# Side-chain changes in a minibinder for mycobacterial persistence regulator A

The target is mycobacterial persistence regulator A from Betaproteobacteria, and the sequence used may represent a single domain of it.

Target sequence: MVMIADDSKVVRVKTSRLLTAHRYQVLMAEDGLDAARQIEISAPDVLVTDVDMPGMNGLQLSRQLRDNPRTAHLPIIMVTSDNEQLRADAAAAGVNVVLGKPYPEEQLISHIQQLLRSQAGA

The site centers on a target helix carrying Lys9, Val10, Val11, Val13, Lys14 and Arg17. Beside it lie Asp7, Ser8, Asp50, Asp52 and the stretch from Lys101 to Glu105. The binder, a helical protein of 90 residues, faces this surface with its first and third helices.

Starting binder: SLSPEEARREVEEERPIMVKAFRDEFRELYAKLRETPEVRRLRRRFNRLMRELIEEVTNAEQQQAQFFKLIAVLEQMKKLKREQEAAAAQ

Computed backbone of the complex, before any changes:
């Protein structure tokens, strides 16, 4: 179960098609508040989030998830336009992986697989 | 992983789906923007990139590159929308 949090319908559709083609079940969230609400009900195995979302952005979402014991260990991949300050901010917010746009599709899949193996290896 | 034949098929199946998604999101954003020279330039760029996607792109690498260019235009439009909303709130 992989959640995609992005306020772009295009990005949600594109990323969902990629993940479904690799046999993942996909949840979609329209922004950080929607993602936080859905995760409160049922947490995914991995969150893929954009930084730039209205209301609660991806960094704020990540910090909130890390502050809640029930979600503190949720693997988070952040997709960004990539700059040095954003990478530092992502690390401080507890983001596991930062992907700069544009990214090869195989890189996203590889990171998801690695994060899922880390969770399964308890 | 996908075979070469499966990869080519996926490219062709994905294009019309993404074309619709791009057009839908563009329409939603454009409807919320006040017409300015910058907004009109983004519309023209979007239309050109869409035409190129439909008529000129033939392989997965080209298609993904075109998607990111179109996504970048939509991101610029969202930034302008936030700026116009902030200005209206002042």
């Amino acid at each position: 179960m992989v959640m995609i949090a992005d306020d772009s319908k295009v990005v949600r559709v594109k990323t969902s098609r990629l993940l479904t083609a690799h046999r993942y079940q996909v949840l979609m969230a329209e922004d950080g508040l929607d993602a936080a609400r859905q995760i409160e009900i049922s947490a995914p195995d991995v969150l893929v989030t954009d930084v730039d979302m209205p209301g609660m952005n991806g960094l704020q979402l990540s910090r909130q998830l890390r502050d809640n014991p029930r979600t503190a260990h949720l693997p988070i991949i952040m997709v960004t336009s990539d700059n040095e300050q954003l990478r530092a901010d992502a690390a401080a917010a507890g983001v596991n992986v930062v992907l700069g746009k544009p990214y090869p599709e195989e890189q996203l899949i590889s990171h998801i697989q690695q994060l899922l193996r880390s969770q399964a290896g308890a | 992983s996908l075979s070469p034949e499966e990869a080519r098929r996926e490219v062709e199946e994905e294009r019309p789906i993404m074309v619709k998604a791009f057009r839908d999101e563009f329409r939603e954003l454009y409807a919320k923007l006040r017409e300015t020279p910058e907004v009109r330039r983004l519309r023209r760029r979007f239309n050109r990139l869409m035409r190129e996607l439909i008529e000129e792109v033939t392989n997965a690498e080209q298609q993904q590159a075109q998607f990111f260019k179109l996504i970048a235009v939509l991101e610029q439009m969202k930034k302008l929308k936030r700026e116009q909303e902030a200005a209206a709130a002042q």

All structures and outcomes here come from structure prediction, and none is a binding measurement. Each trial modifies the best design so far, called the reference, and is compared with it. Changes are always to the binder.

## Trial 1

Ile17→Trp + Lys78→Tyr is expected to hurt. On helix 1, tryptophan rests against target Arg17 as isoleucine does. On helix 3, tyrosine touches target Ser8 but gives up the lysine's salt bridge to target Asp7. The lost charge pair is a plausible cause, though the changes are not tested separately. The starting design remains the reference.

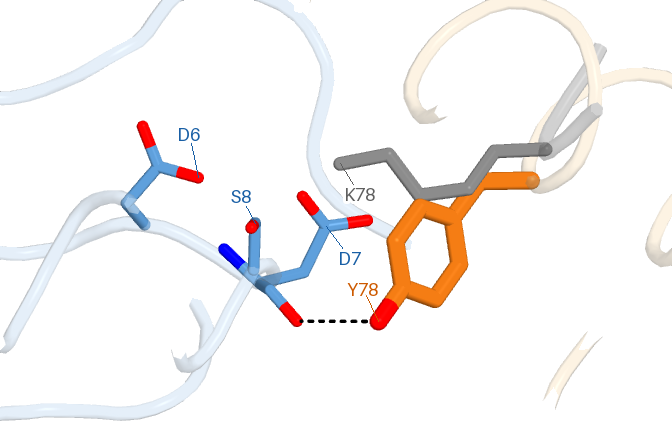
Lys78→Tyr near target Asp6, Asp7 and Ser8, with the old side chain in gray, the new one in orange and target residues in blue. Each close-up shows one of several predicted models, with close polar atoms joined by dashes; the discussion ignores those that don't recur across predictions.

## Trial 2

The calculation favors Glu56→Lys + Leu74→Phe. Position 56, on helix 2, has no lasting contact with the target in either form. On helix 3, Leu74 only grazes target Val10, while the larger phenylalanine settles against it. Binder Glu14 also gains a salt bridge to target Lys14, and binder Gln64 a hydrogen bond to the backbone of target Tyr103. Better cover of the valine may explain the gain, but an indirect effect of Lys56 is possible. Both changes enter the reference.

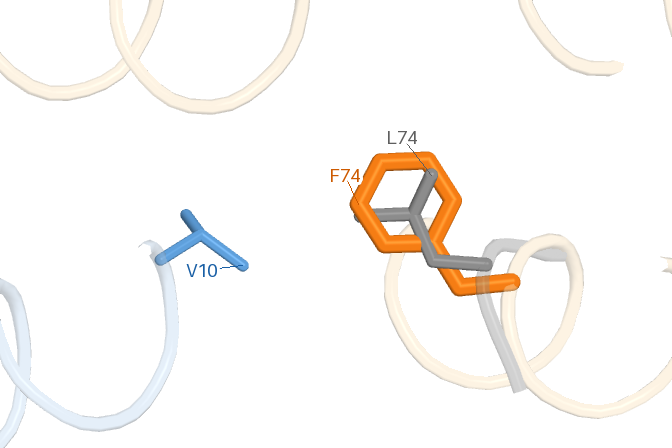
Leu74→Phe beside target Val10.

## Trial 3

Phe22→Leu + Glu75→Asp is strongly disfavored. Leucine on helix 1 still meets target Val10, with a smaller nonpolar surface. On helix 3, Glu75 forms a salt bridge with target Lys101, which the shorter aspartate hardly reaches in this model. Either difference could matter, and neither change is kept.

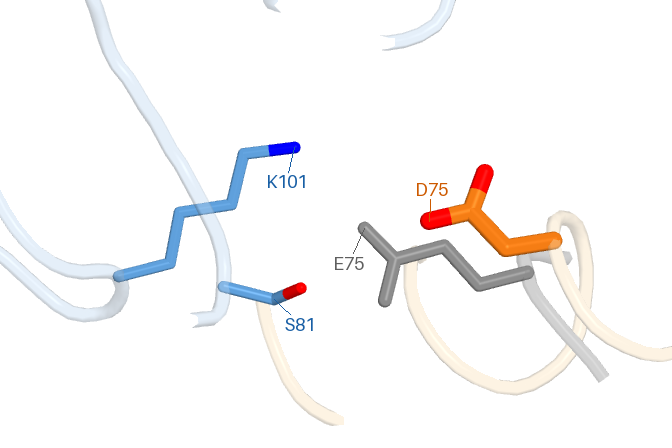
Glu75→Asp with target Ser81 and Lys101.

## Trial 4

Glu25→Phe + Phe68→Ile is expected to hurt badly. Glu25, on helix 1, hydrogen-bonds to target Ser8 and the backbone of target Lys9 and Val10. A carboxylate suits this spot because backbone NH groups are exposed at the start of a helix. Phenylalanine lies against the same region but cannot make those bonds. On helix 3, Phe68 spans target Lys101, Pro102 and Tyr103, while isoleucine reaches only Pro102. The reference stands.

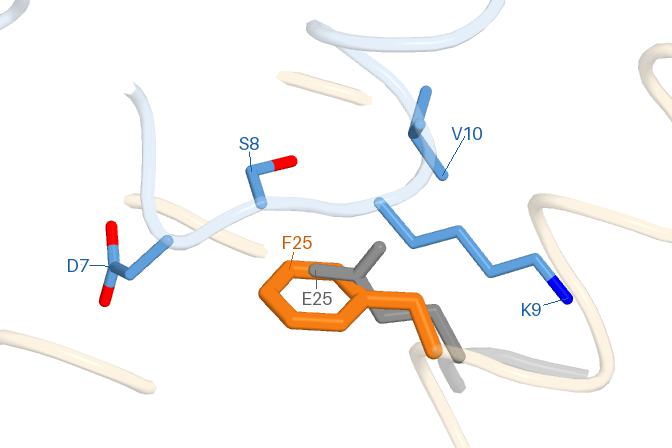
Glu25→Phe near target Asp7, Ser8, Lys9 and Val10.

## Trial 5

The calculation weighs heavily against Ala21→Gln + Glu75→Ala. Ala21, on helix 1, sits against target Val10, whereas the polar glutamine merely brushes target Lys9, Val10 and Val13. Alanine at 75 has neither the charge nor the reach to pair with target Lys101. Looser nonpolar contact and the missing salt bridge may both contribute. The pair is dropped.

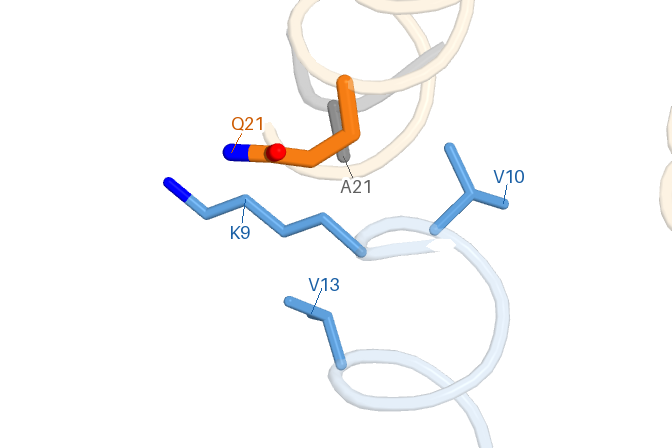
Ala21→Gln with target Lys9, Val10 and Val13.

## Trial 6

Glu75→Lys + Arg82→Tyr is disfavored. With its charge reversed, position 75 leaves target Lys101 and forms salt bridges with target Asp6, Asp7 and Asp50. Further along helix 3, tyrosine loses the arginine's faint contact with target Asp52. Binder Glu14 and Met18 also lose touch with target Lys14. New salt bridges evidently do not ensure a better design, perhaps because they come at the expense of contacts elsewhere. Neither change is retained.

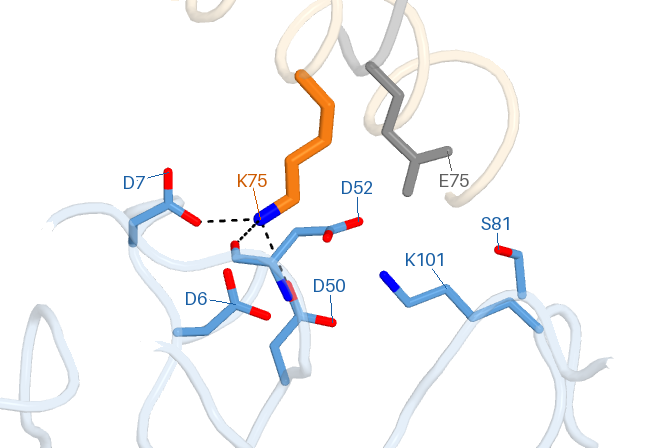
Glu75→Lys among target Asp6, Asp7, Asp50, Asp52 and Lys101.

## Trial 7

Leu29→Arg is expected to help. The leucine, on helix 1, makes no persistent target contact. Arginine is long and positive, and it reaches target Asp7 with both a salt bridge and a backbone hydrogen bond. Binder Lys78 gains a backbone hydrogen bond to target Asp52, although the Glu14 and Gln64 bonds gained in trial 2 disappear. This single change earns the credit, probably by engaging the target's acidic loop, and it joins the reference.

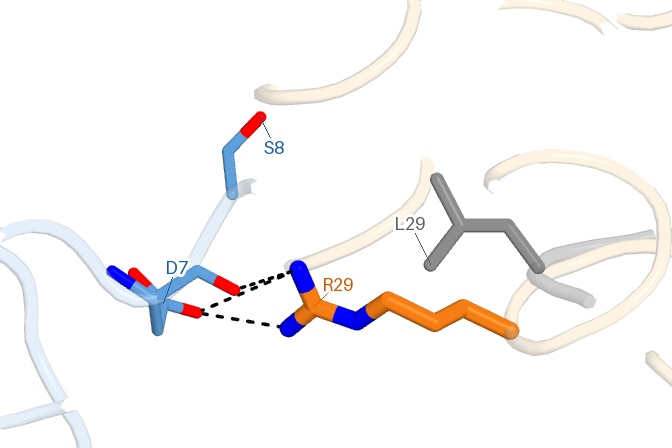
Leu29→Arg beside target Asp7 and Ser8.

## Trial 8

Ile17→Met + Glu25→His is disfavored by a wide margin. Methionine keeps the contact with target Arg17 and adds target Val13. Histidine still touches target Ser8, but the glutamate's hydrogen bonds to that serine and to the Lys9 and Val10 backbone are gone. As in trial 4, their loss is the leading suspect, though a second change again accompanies it. The reference is unchanged.

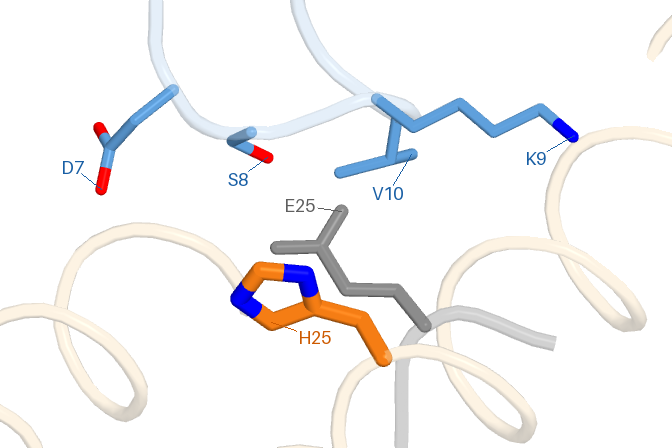
Glu25→His near target Asp7, Ser8, Lys9 and Val10.

## Trial 9

Ile17→Val is expected to make little difference. Valine is one carbon smaller and lies against target Arg17 just as isoleucine does, so the extra carbon seems dispensable. A new hydrogen bond from binder Gln64 to target Glu105 brings no clear benefit. The reference keeps Ile17.

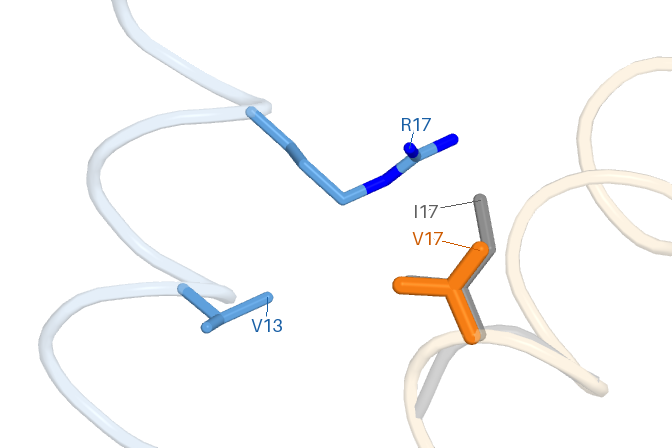
Ile17→Val with target Val13 and Arg17.

## Trial 10

For Lys78→Arg + Arg82→Pro, the calculation predicts a large setback. In the reference, Lys78 forms salt bridges with target Asp7 and Asp52, and Arg82 also pairs with Asp52. Arginine at 78 keeps the Asp7 bridge and the hydrogen bond to the Asp52 backbone, but neither new residue pairs with the charge of Asp52. Proline, which lacks a backbone NH, may also disturb helix 3. Both changes are discarded.

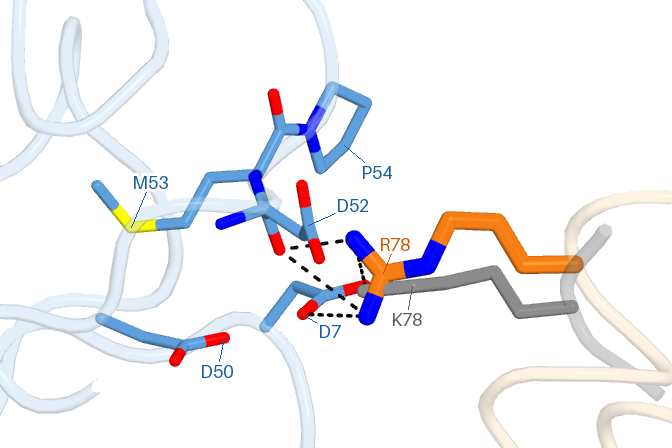
Lys78→Arg near target Asp7, Asp50 and Asp52.

## Trial 11

Arg29→Leu + Phe68→Arg is expected to hurt considerably. The first change undoes trial 7, removing the bonds to target Asp7. The second replaces a ring that touches target Lys14, Lys101, Pro102 and Tyr103 with a side chain that only skims Pro102. A positive charge probably sits poorly near these lysines, although the reversion alone should account for some of the loss. The reference stays.

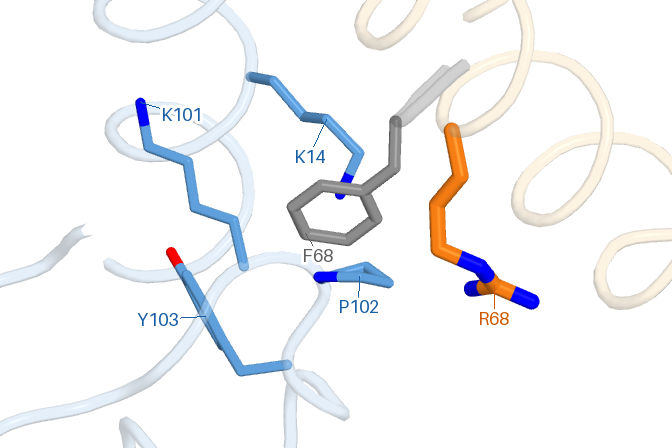
Phe68→Arg with target Lys14, Lys101, Pro102 and Tyr103.

## Trial 12

Ala21→Ile + Gln64→Asn comes out about even. Isoleucine extends the contact at 21 from target Val10 to Lys9 and Val13, while binder Ile17 loses target Arg17. On helix 3, asparagine preserves the glutamine's hydrogen bond to target Lys14 and contact with Glu105, and adds a bond to the Tyr103 backbone. The added contacts do not explain the flat result, and the pair is not adopted.

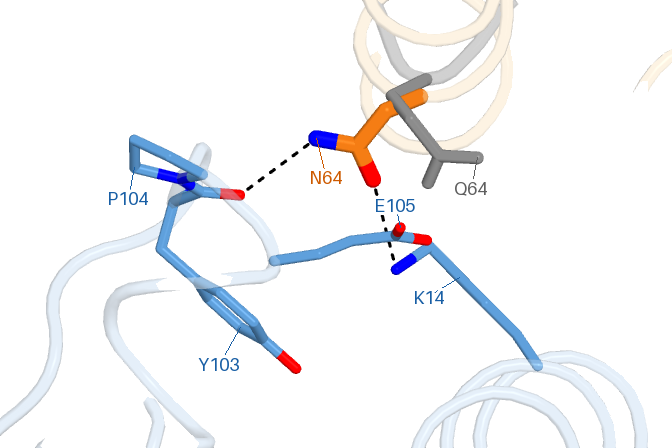
Gln64→Asn near target Lys14, Tyr103, Pro104 and Glu105.

## Trial 13

The calculation disfavors Glu14→Asp + Phe22→Val. On helix 1, aspartate keeps the salt bridge to target Arg17 and is no longer close to the like charge of target Glu105, but it stops lying against the arginine. Valine at 22 still touches target Val10. Both side chains are smaller, so reduced surface contact may be the cost. Neither is carried forward.

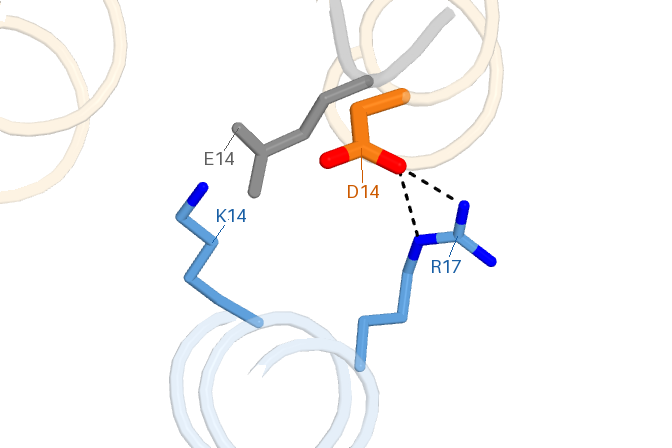
Glu14→Asp with target Lys14 and Arg17.

## Trial 14

Gln64→Leu + Phe67→Trp, both on helix 3, is expected to hurt. Leucine stays against target Glu105 but cannot hydrogen-bond to target Lys14. Tryptophan broadens the contact at 67 from Lys14 to target Val10 and Val11, yet binder Met18 and Phe68 both lose Lys14. Crowding by the larger ring or the missing polar group could be responsible. The reference holds.

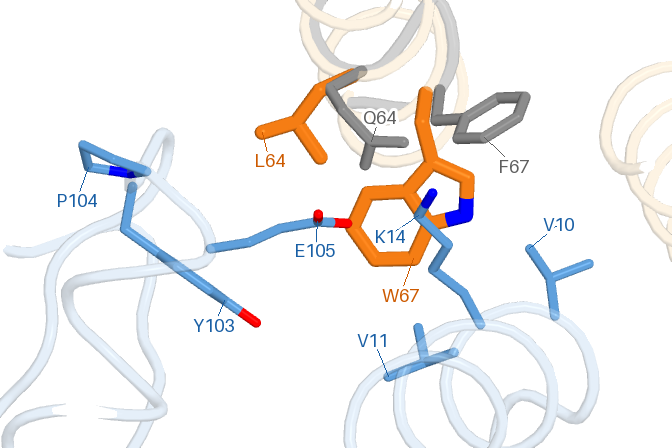
Gln64→Leu + Phe67→Trp with target Val10, Val11, Lys14, Tyr103 and Glu105.

## Trial 15

Ala21→Leu + Glu75→Asp is favored by the calculation. Leucine covers target Lys9, Val10 and Val13, where alanine meets only Val10. Aspartate loses a hydrogen bond to target Ser81 but, unlike in trial 3, keeps the salt bridge to Lys101. Binder Glu14 regains its bridge to target Lys14, and binder Gln64 its bond to the Tyr103 backbone.

Wider nonpolar contact is a tempting explanation, but isoleucine reaches the same residues in trial 12 without a net gain. Side-chain shape or the accompanying change may make the difference. Both changes enter the reference.

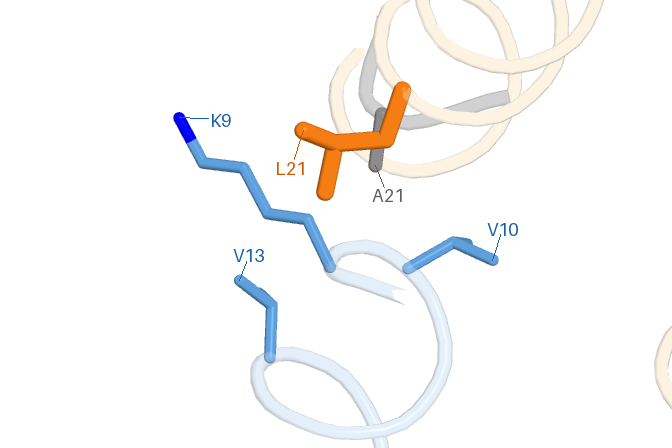
Ala21→Leu beside target Lys9, Val10 and Val13.

## Trial 16

Phe22→Thr is expected to hurt. The small, polar threonine scarcely reaches target Val10, and neighboring binder Leu21 loses that valine too. This change is made alone, and it agrees with the paired changes to leucine and valine in trials 3 and 13: position 22 appears to need a large nonpolar side chain. Phe22 stays.

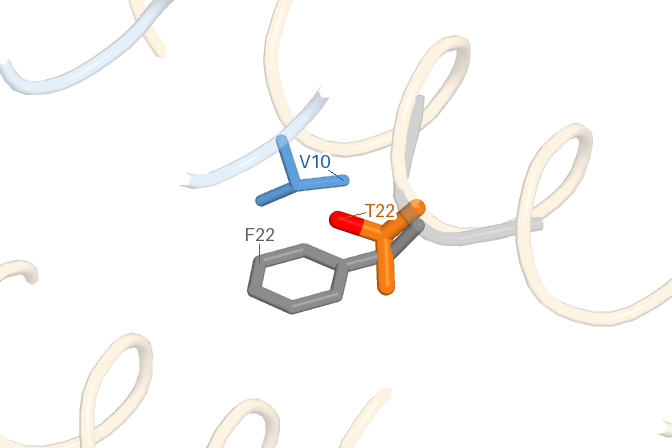
Phe22→Thr beside target Val10.

## The resulting design

The best design is that of trial 15, carrying Ala21→Leu + Leu29→Arg + Glu56→Lys + Leu74→Phe + Glu75→Asp. The calculation favors it strongly over the start, and its interface is predicted with confidence.

Final binder: SLSPEEARREVEEERPIMVKLFRDEFRERYAKLRETPEVRRLRRRFNRLMRELIEKVTNAEQQQAQFFKLIAVFDQMKKLKREQEAAAAQ

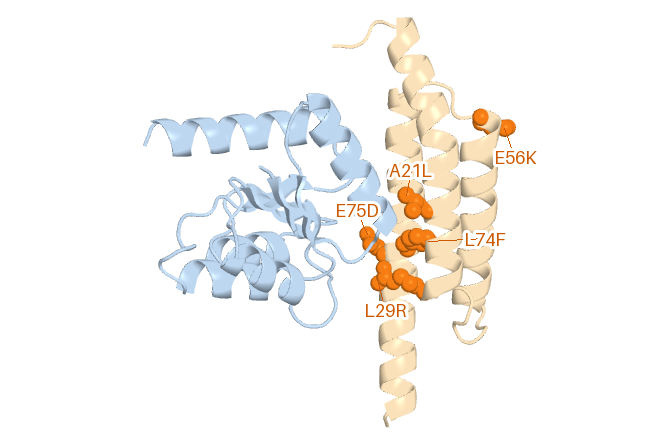
The final complex, with the target in pale blue, the binder in pale orange and the side chains that differ from the start as orange spheres.

## What the target wants from a binder

The predictions favor a nonpolar center over target Val10, Val11 and Val13, supplied by binder Leu21, Phe22, Phe67 and Ile71. Binder Met18 lies against target Lys14, and the ring of Phe68 covers target Lys101 to Tyr103. Phe74 arrives in a favored pair but is not among the final contacts, so its role is uncertain.

Around this center, the predictions favor matched polar groups. Binder Glu25 caps the start of the target helix, Glu14 pairs with target Lys14 and Arg17, and an acid at 75 pairs with target Lys101. Positive side chains at 29, 78 and 82 meet target Asp7 and Asp52, with Arg29 the one gain shown in isolation. An amide at 64 supplies hydrogen bonds near target Lys14 and Tyr103, while position 17 accepts isoleucine or valine.

The clearest thing to avoid is a small polar residue at 22. With less certainty, because the changes come in pairs, the predictions also disfavor replacing Glu25 or Phe68, removing the acid at 75, losing the positive charge at 78 or 82, and placing proline in helix 3.